Researcher: The target is a transposase IS3/IS911 family protein from Bacteria, and the sequence may be one domain of it.
Target sequence: MAKKLSTEEKMAIILEGLRREKSVSQICREHGISQAQYYKWRDRFLEGAKEGLENGKKSRVKQLEEKIEELQKVIGKQTIVIETLKKTVVHPGNGK
Starting binder: NELRAFRASLLEIVDKEDDIAVAFIYVVILREFADEAYLEVKHLEEHGGSEKTIEFVRETADILDRIADRVIDRIERKLRERASQ

Predicted structure:
């Protein structure tokens, strides 16, 4: 049975999972919570972060969207480089 | 090279961010794309992808994961500072 946990304690547990040093299963066992509860908290924190920004001024929502887009653009450029490498190597590399 | 440019571009974005909510969203995005990149490594290994391409994709995933760790460290530090105040 899960203990009553503060918001800060829940966030710390979610961050442990995002570190990927321990499995979510192990983290849940150590803290006395279920995996369903862990993912519910993580999803609520993510949704709460978005709602908190969206419930402010509309310029703040646009700023968040622009920040996310900036990050996704850098990742998207890397994806294109990867796809280009996959095509190039297939053409010249097989006969070696 | 492309990997150094990729890392530098990511760091420029994440290092200037002071909002914990935005930083949390960054971590989720970085981990999701790292997971996708590691799955692509497995796909390439199963279908005879070149070792150069496999290592490039693996290093891309490693960069995403390490930058996510960096952002998590900053969030944890900010949370500890709030708790002590």
């Amino acid at each position: 049975m899960a203990k009553k946990l503060s918001t800060e304690e829940k966030m710390a547990i979610i961050l442990e999972g995002l570190r990927r040093e321990k499995s979510v299963s192990q983290i849940c066992r150590e803290h006395g919570i279920s995996q369903a509860q862990y993912y519910k908290w993580r999803d609520r924190f993510l949704e709460g972060a978005k709602e908190g920004l969206e419930n402010g001024k509309k310029s703040r929502v646009k700023q968040l969207e622009e920040k996310i887009e900036e990050l996704q653009k850098v990742i998207g450029k890397q994806t294109i480089v990867i796809e280009t490498l996959k095509k190039t190597v297939v053409h010249p590399g097989n006969g070696k | 090279n492309e990997l150094r440019a990729f890392r530098a571009s990511l760091l420029e974005i994440v290092d200037k961010e002071d909002d914990i909510a935005v930083a949390f969203i960054y971590v989720v995005i970085l981990r999701e794309f790292a997971d996708e990149a590691y799955l692509e490594v497995k796909h390439l290994e199963e279908h005879g992808g070149s070792e150069k391409t496999i290592e490039f994709v693996r290093e891309t995933a490693d960069i995403l994961d390490r930058i996510a760790d960096r952002v998590i460290d900053r969030i944890e530090r900010k949370l500890r500072e709030r708790a002590s105040q």
Everything said here about structure or binding is a computer prediction; no assay stands behind it. What happens with isoleucine 29 to phenylalanine plus glutamate 76 to aspartate?

Modeller: Ile29, on the binder's helix 2, only grazes the target's Ile68. Glu76, on helix 3, forms a salt bridge with the target's Arg19. Computed binding stays about level, so the starting binder remains the best design so far. Phe29 now reaches the target's Val61, Leu64, Glu65 and Val89, and Asp76 keeps the salt bridge, probably because it carries the same charge. Why the extra contacts at 29 bring no gain is not clear from the model.

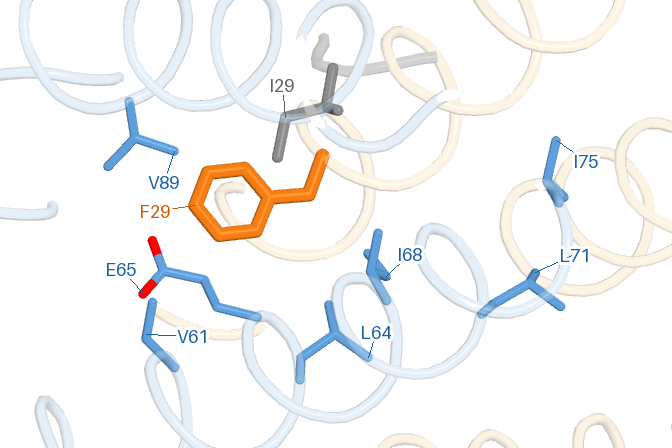
Isoleucine 29 to phenylalanine, old side chain gray and new one orange, near the target's Val61, Leu64, Glu65 and Ile68 in blue. The close-ups each come from a single predicted structure, whose polar contacts are dashed; some don't hold up in repeat predictions, and the text doesn't count them.

Researcher: Next, valine 28 to serine with leucine 64 to isoleucine?

Modeller: Val28, on helix 2, makes slight contact with the target's Leu46, and Leu64, on helix 3, has no steady target contact. This variant is predicted to bind far better, and both swaps are carried forward. Ser28 sits against Leu46, while Ile64 meets the target's Leu71, as does the binder's Phe33. The added nonpolar contact at Leu71 may help, but the two swaps came together, so neither can take the credit.

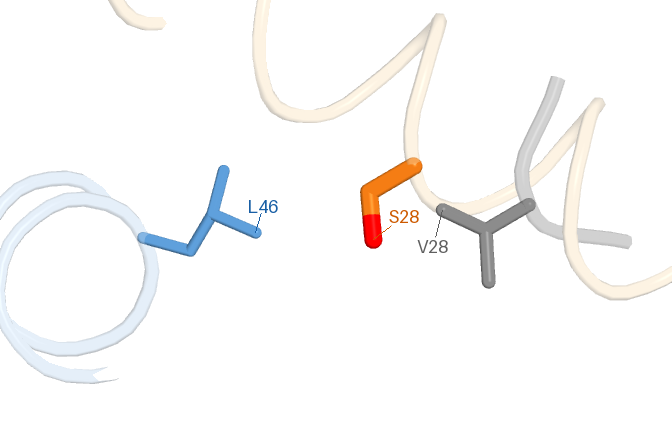
Valine 28 to serine, beside the target's Leu46.

Researcher: On that design, arginine 31 to serine and glutamate 76 to lysine?

Modeller: Arg31, on helix 2, hydrogen-bonds to the backbone of the target's Leu18 and Arg19 and lies against Arg20, despite the like charge. Glu76 still pairs with Arg19. The variant is predicted to bind far more weakly and is dropped. Ser31 keeps only the bond to Leu18's backbone, Lys76 sits near Arg19, and the whole pose shifts. Two positive charges facing each other at 76 are a likely part of the problem.

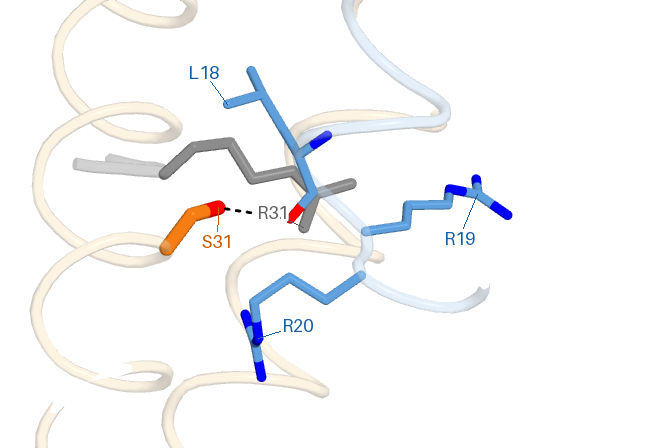
Arginine 31 to serine, near the target's Leu18, Arg19 and Arg20.

Researcher: And tyrosine 26 to phenylalanine, aspartate 69 to isoleucine and isoleucine 72 to aspartate, all at once?

Modeller: Tyr26, on helix 2, lies against the target's Arg60, Val61 and Leu64. On helix 3, Asp69 comes only marginally near Arg19, while Ile72 is in contact with Leu15, Leu18 and Arg19. Computed binding goes down sharply, and the best design so far stands. The binder adopts a different pose: Phe26 lands on Lys67 and Leu71, and neither Ile69 nor Asp72 holds a steady contact. A charged aspartate probably cannot replace isoleucine's nonpolar contacts, though three swaps are mixed here.

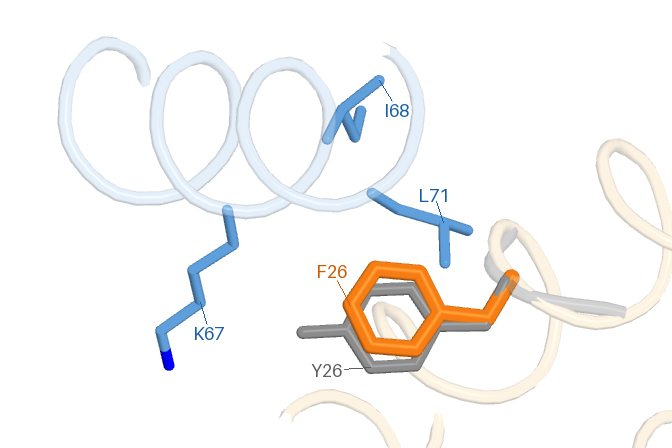
Tyrosine 26 to phenylalanine, with the old binder laid onto the new pose, near the target's Lys67, Ile68 and Leu71.

Researcher: What about phenylalanine 6 to arginine with arginine 31 to tryptophan?

Modeller: Phe6, on helix 1, touches the target's Glu70, Leu71 and Val74; Arg31 has the backbone bonds already described. This is a far poorer predicted binder, so neither swap is kept. Arg6 gains a salt bridge with Glu70 and stays on Leu71, but leaves Val74. Trp31 still rests on Arg20 without the hydrogen bonds to Leu18 and Arg19. Losing those polar contacts may outweigh the new salt bridge.

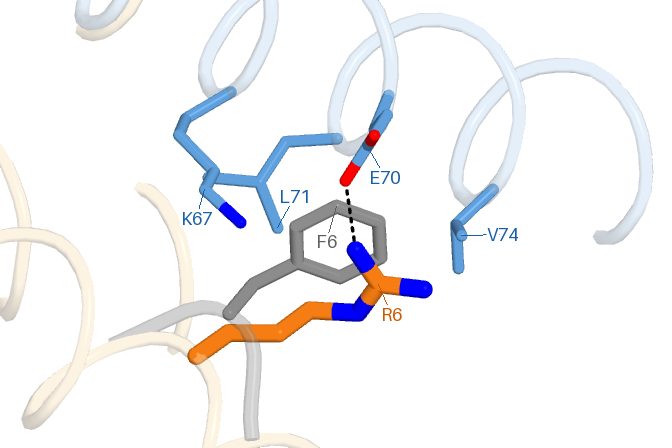
Phenylalanine 6 to arginine, near the target's Lys67, Glu70, Leu71 and Val74.

Researcher: Then glutamate 2 to arginine, valine 22 to threonine and alanine 37 to phenylalanine?

Modeller: Glu2, on helix 1, scarcely meets the target's Val74. On helix 2, Val22 lies on Lys57 and Ala37 has no steady contact. The variant is predicted to bind better, and all three swaps join the best design so far. Arg2 now rests on Leu71, Thr22 on Leu53 and Lys57, and Phe37 on Ile68, Gln72 and Ile75. A salt bridge from the binder's Asp19 to Lys57 is lost. Phe37's larger nonpolar surface is a plausible contributor, but nothing isolates it.

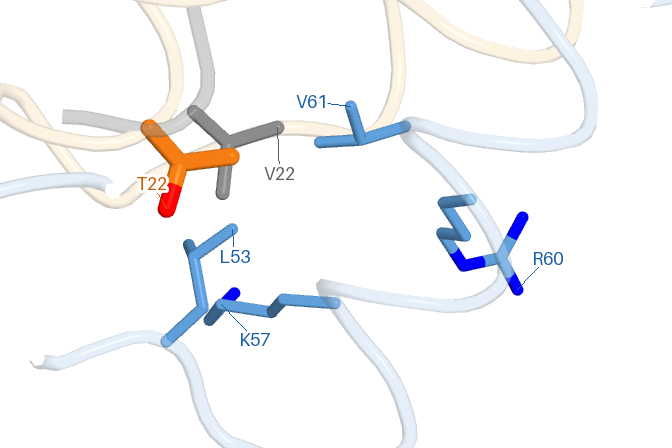
Valine 22 to threonine, near the target's Leu53, Lys57, Arg60 and Val61.

Researcher: Lysine 16 to threonine and isoleucine 75 to threonine?

Modeller: Lys16, on helix 1, has no steady target contact; Ile75, on helix 3, sits on the target's Leu15. Predicted binding is far worse, and the best design so far is unchanged. Thr75 still meets Leu15, and Thr16 just reaches Lys67. Elsewhere, Thr22 loses Lys57, and Phe56 and Thr60 lose Leu71. Threonine's greater polarity may suit Leu15 less well, but the contacts do not fully explain so large a drop.

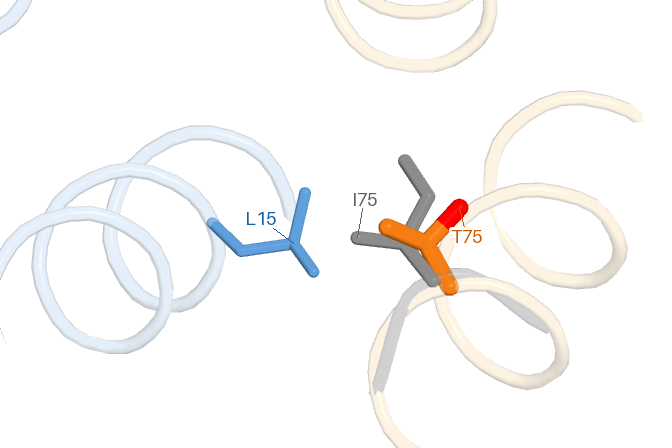
Isoleucine 75 to threonine, with the old binder laid onto the new pose, near the target's Leu15.

Researcher: Isoleucine 29 to leucine, aspartate 35 to glutamate and aspartate 73 to valine?

Modeller: Ile29 now touches the target's Leu64 and Glu65. Asp35, on helix 2, is salt-bridged to Arg20, and Asp73, on helix 3, to Arg19. The variant is predicted to bind more weakly and goes no further. Leu29 keeps only Glu65, Glu35 hardly reaches Arg20, and Val73 has no steady contact. Weaker charge pairing with the two arginines is the likeliest reason, since valine has no charge to offer.

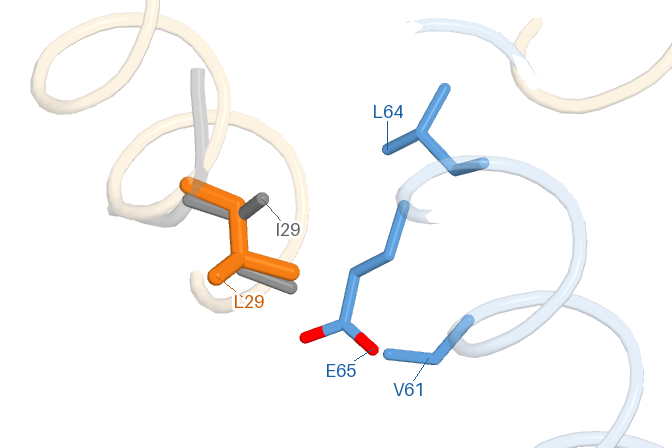
Isoleucine 29 to leucine, near the target's Val61, Leu64 and Glu65.

Researcher: Arginine 2 to leucine, tyrosine 26 to tryptophan and leucine 79 to methionine?

Modeller: Arg2 sits on the target's Leu71, Tyr26 on Val61 and Leu64, and Leu79, on helix 3, lightly brushes Met11, Ala12 and Leu15. This one is a poorer predicted binder, and its swaps are set aside. Yet Leu2 adds Val74, Trp26 adds Arg60, and Met79 settles on Met11 and Ala12. The binder's Leu10 does lose Lys67 and Ile68, but the contacts give no clear explanation.

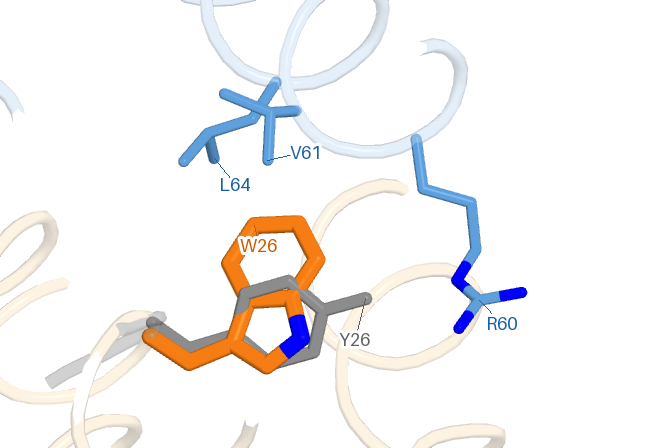
Tyrosine 26 to tryptophan, near the target's Arg60, Val61 and Leu64.

Researcher: Phenylalanine 24 to alanine with threonine 60 to valine?

Modeller: Phe24, on helix 2, is surrounded by the target's Met11, Ile14, Leu15, Leu18 and Phe45. Thr60, on helix 3, rests on Leu71. Computed binding goes down, and the best design so far holds. Ala24 keeps only Phe45, while Val60 stays on Leu71. Alanine is probably too small to fill the space phenylalanine occupied.

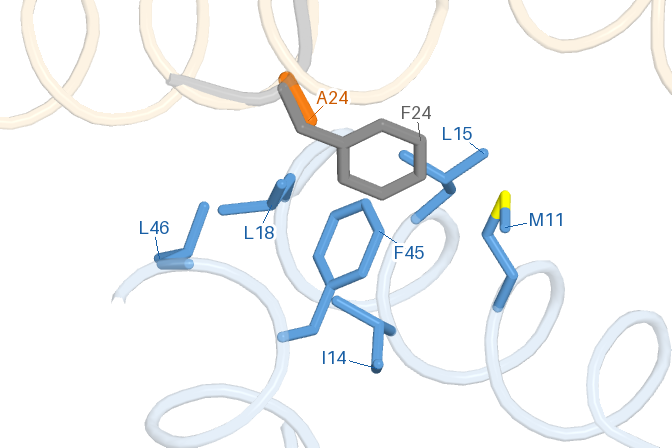
Phenylalanine 24 to alanine, near the target's Met11, Ile14, Leu15, Leu18, Phe45 and Leu46.

Researcher: Valine 27 to isoleucine, arginine 31 to valine and phenylalanine 56 to alanine?

Modeller: Val27, on helix 2, touches the target's Leu18; Arg31 keeps its backbone bonds to Leu18 and Arg19; Phe56, on helix 3, lies on Leu71 and Ile75. The prediction is worse binding, so nothing is carried over. Ile27 stays on Leu18. Val31 also touches Leu18, and its own backbone hydrogen-bonds to Arg20, but Ala56 has no steady contact. The loss of arginine's polar side chain and phenylalanine's bulk may both count.

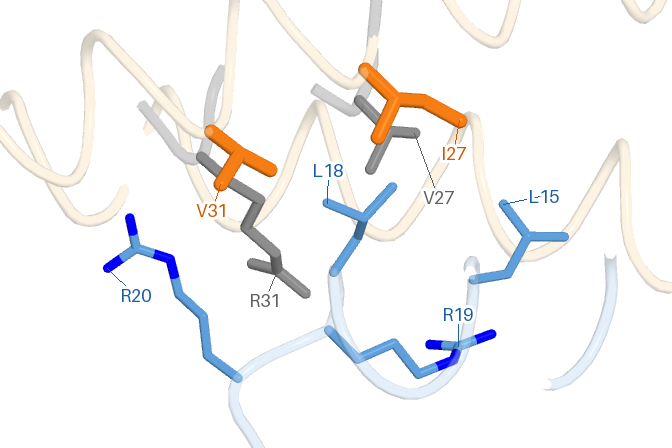
Valine 27 to isoleucine and arginine 31 to valine, near the target's Leu15, Leu18, Arg19 and Arg20.

Researcher: Glutamate 76 to arginine and arginine 82 to phenylalanine?

Modeller: Glu76 contacts the target's Leu15 and pairs with Arg19, while Arg82, farther along helix 3, pairs with Glu8. The variant is predicted to bind far worse and is rejected. The pose is different, and neither new residue finds a steady contact. Both salt bridges are gone, and arginine at 76 would probably be repelled by Arg19.

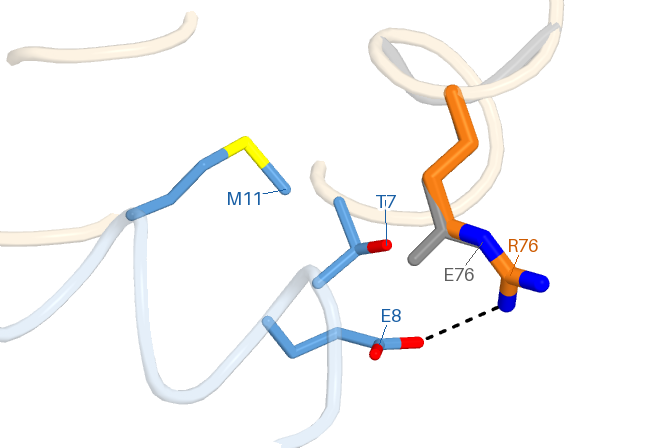
Glutamate 76 to arginine, with the old binder laid onto the new pose, near the target's Thr7, Glu8 and Met11.

Researcher: Isoleucine 13 to leucine and glutamate 76 to proline?

Modeller: Ile13, on helix 1, spans the target's Arg60, Gln63, Leu64 and Lys67; Glu76 has the contacts just described. Predicted binding falls by a large margin, leaving the best design so far in place. Leu13 retains only Lys67, and Pro76 hardly meets Arg19. Proline has no charge with which to hold Arg19, a likely factor alongside the contacts lost at 13.

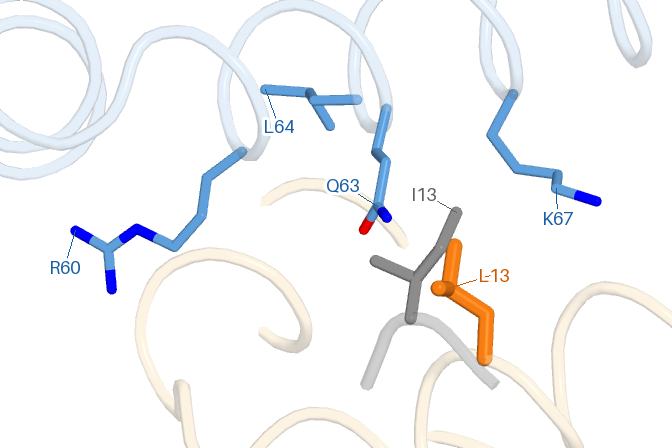
Isoleucine 13 to leucine, near the target's Arg60, Gln63, Leu64 and Lys67.

Researcher: Leucine 10 to proline and leucine 44 to methionine?

Modeller: Leu10, on helix 1, lies against the target's Leu64, Lys67 and Ile68; Leu44, on helix 2, is only marginally near Thr79. This is a far poorer predicted binder, and it is discarded. The model cannot place it reliably, so its new contacts cannot be read. Proline fits poorly inside a helix, which may be why.

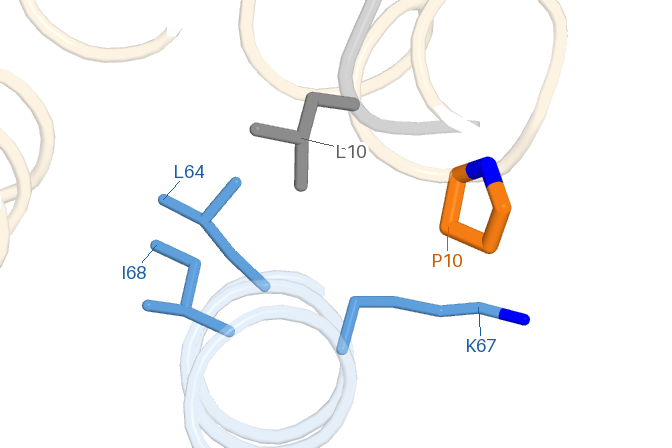
Leucine 10 to proline, with the variant laid onto the earlier design's pose, near the target's Leu64, Lys67 and Ile68.

Researcher: Phenylalanine 6 to tryptophan and glycine 48 to valine?

Modeller: Phe6 sits on the target's Ile68 and Leu71, and the backbone of Gly48, in a loop, hydrogen-bonds to Lys86. Predicted binding barely moves, and the best design so far is kept. Trp6 holds both contacts and its side chain adds a hydrogen bond to Lys67's backbone, while Val48 loses Lys86. Gain and loss may roughly cancel.

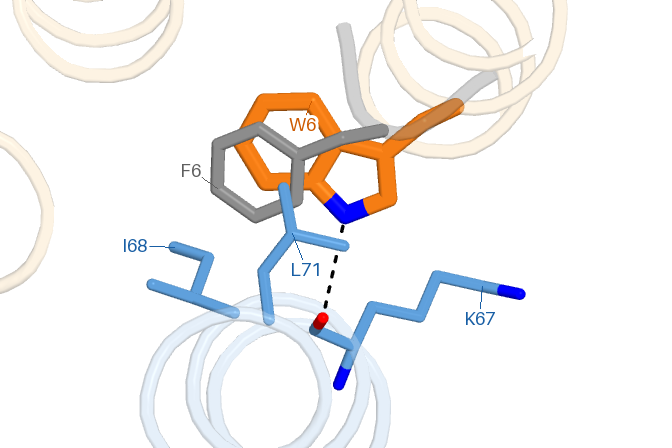
Phenylalanine 6 to tryptophan, near the target's Lys67, Ile68 and Leu71.

Researcher: Isoleucine 13 to phenylalanine, lysine 16 to glutamine and arginine 31 to glutamate?

Modeller: Ile13 and Arg31 have the contacts given earlier, and Lys16 has none that is steady. The variant is predicted to bind less well and is not adopted. Phe13 keeps all four of its target neighbors, Gln16 just reaches Arg60, and Glu31 forms a salt bridge with Arg20. However, Glu31 loses the hydrogen bonds to the backbone of Leu18 and Arg19, and Leu10 loses Leu64 and Ile68. Those losses may outweigh the new charge pair.

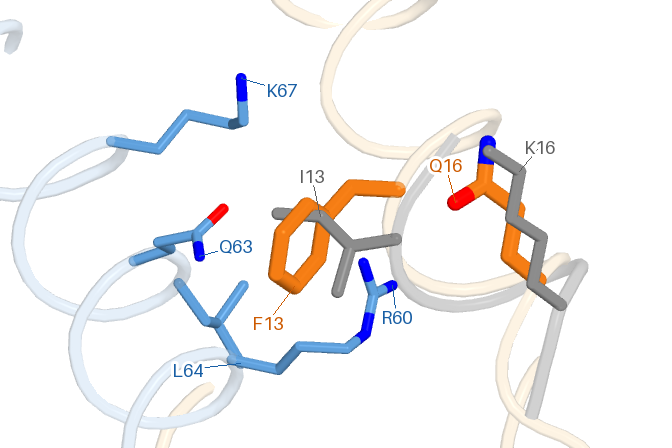
Isoleucine 13 to phenylalanine and lysine 16 to glutamine, near the target's Arg60, Gln63, Leu64 and Lys67.

Researcher: Which design stands at the end?

Modeller: The one carrying valine 28 to serine, leucine 64 to isoleucine, glutamate 2 to arginine, valine 22 to threonine and alanine 37 to phenylalanine. It is predicted to bind far better than the starting binder.
Final binder: NRLRAFRASLLEIVDKEDDIATAFIYVSILREFADEFYLEVKHLEEHGGSEKTIEFVRETADIIDRIADRVIDRIERKLRERASQ

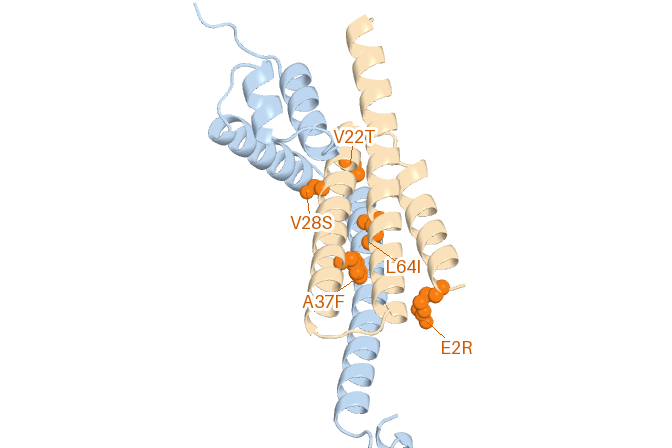
The whole final complex, target pale blue and binder pale orange, with the side chains that differ from the start as orange spheres.

Researcher: So what does this target want from a binder?

Modeller: The predictions favor nonpolar side chains along the target's greasy stretches. Phe24 fills the area around Met11, Ile14, Leu15, Leu18 and Phe45, with Ile72 and Ile75 beside it at Leu15. Leu10 and Ile13 cover Leu64 and Lys67, and Phe6, Phe37 and Phe56 line the stretch from Ile68 to Ile75. At 6, tryptophan does about as well as phenylalanine.

Around the target's Arg19 and Arg20, they favor acids: Asp35, Asp73 and Glu76. Aspartate also serves at 76. Arg31 is the exception, apparently useful for its bonds to the backbone there; serine, tryptophan, valine and glutamate at 31 all appear in poorer variants. At the far end, Arg82 suits Glu8.

What to avoid is a positive charge at 76, a charge in place of Ile72, a small residue at 24, and proline at 10 or 76. These lessons stay tentative, because every variant combines swaps. For the same reason, the gains that came with Ser28 and Ile64, and later with Arg2, Thr22 and Phe37, belong to each set, not to any one residue.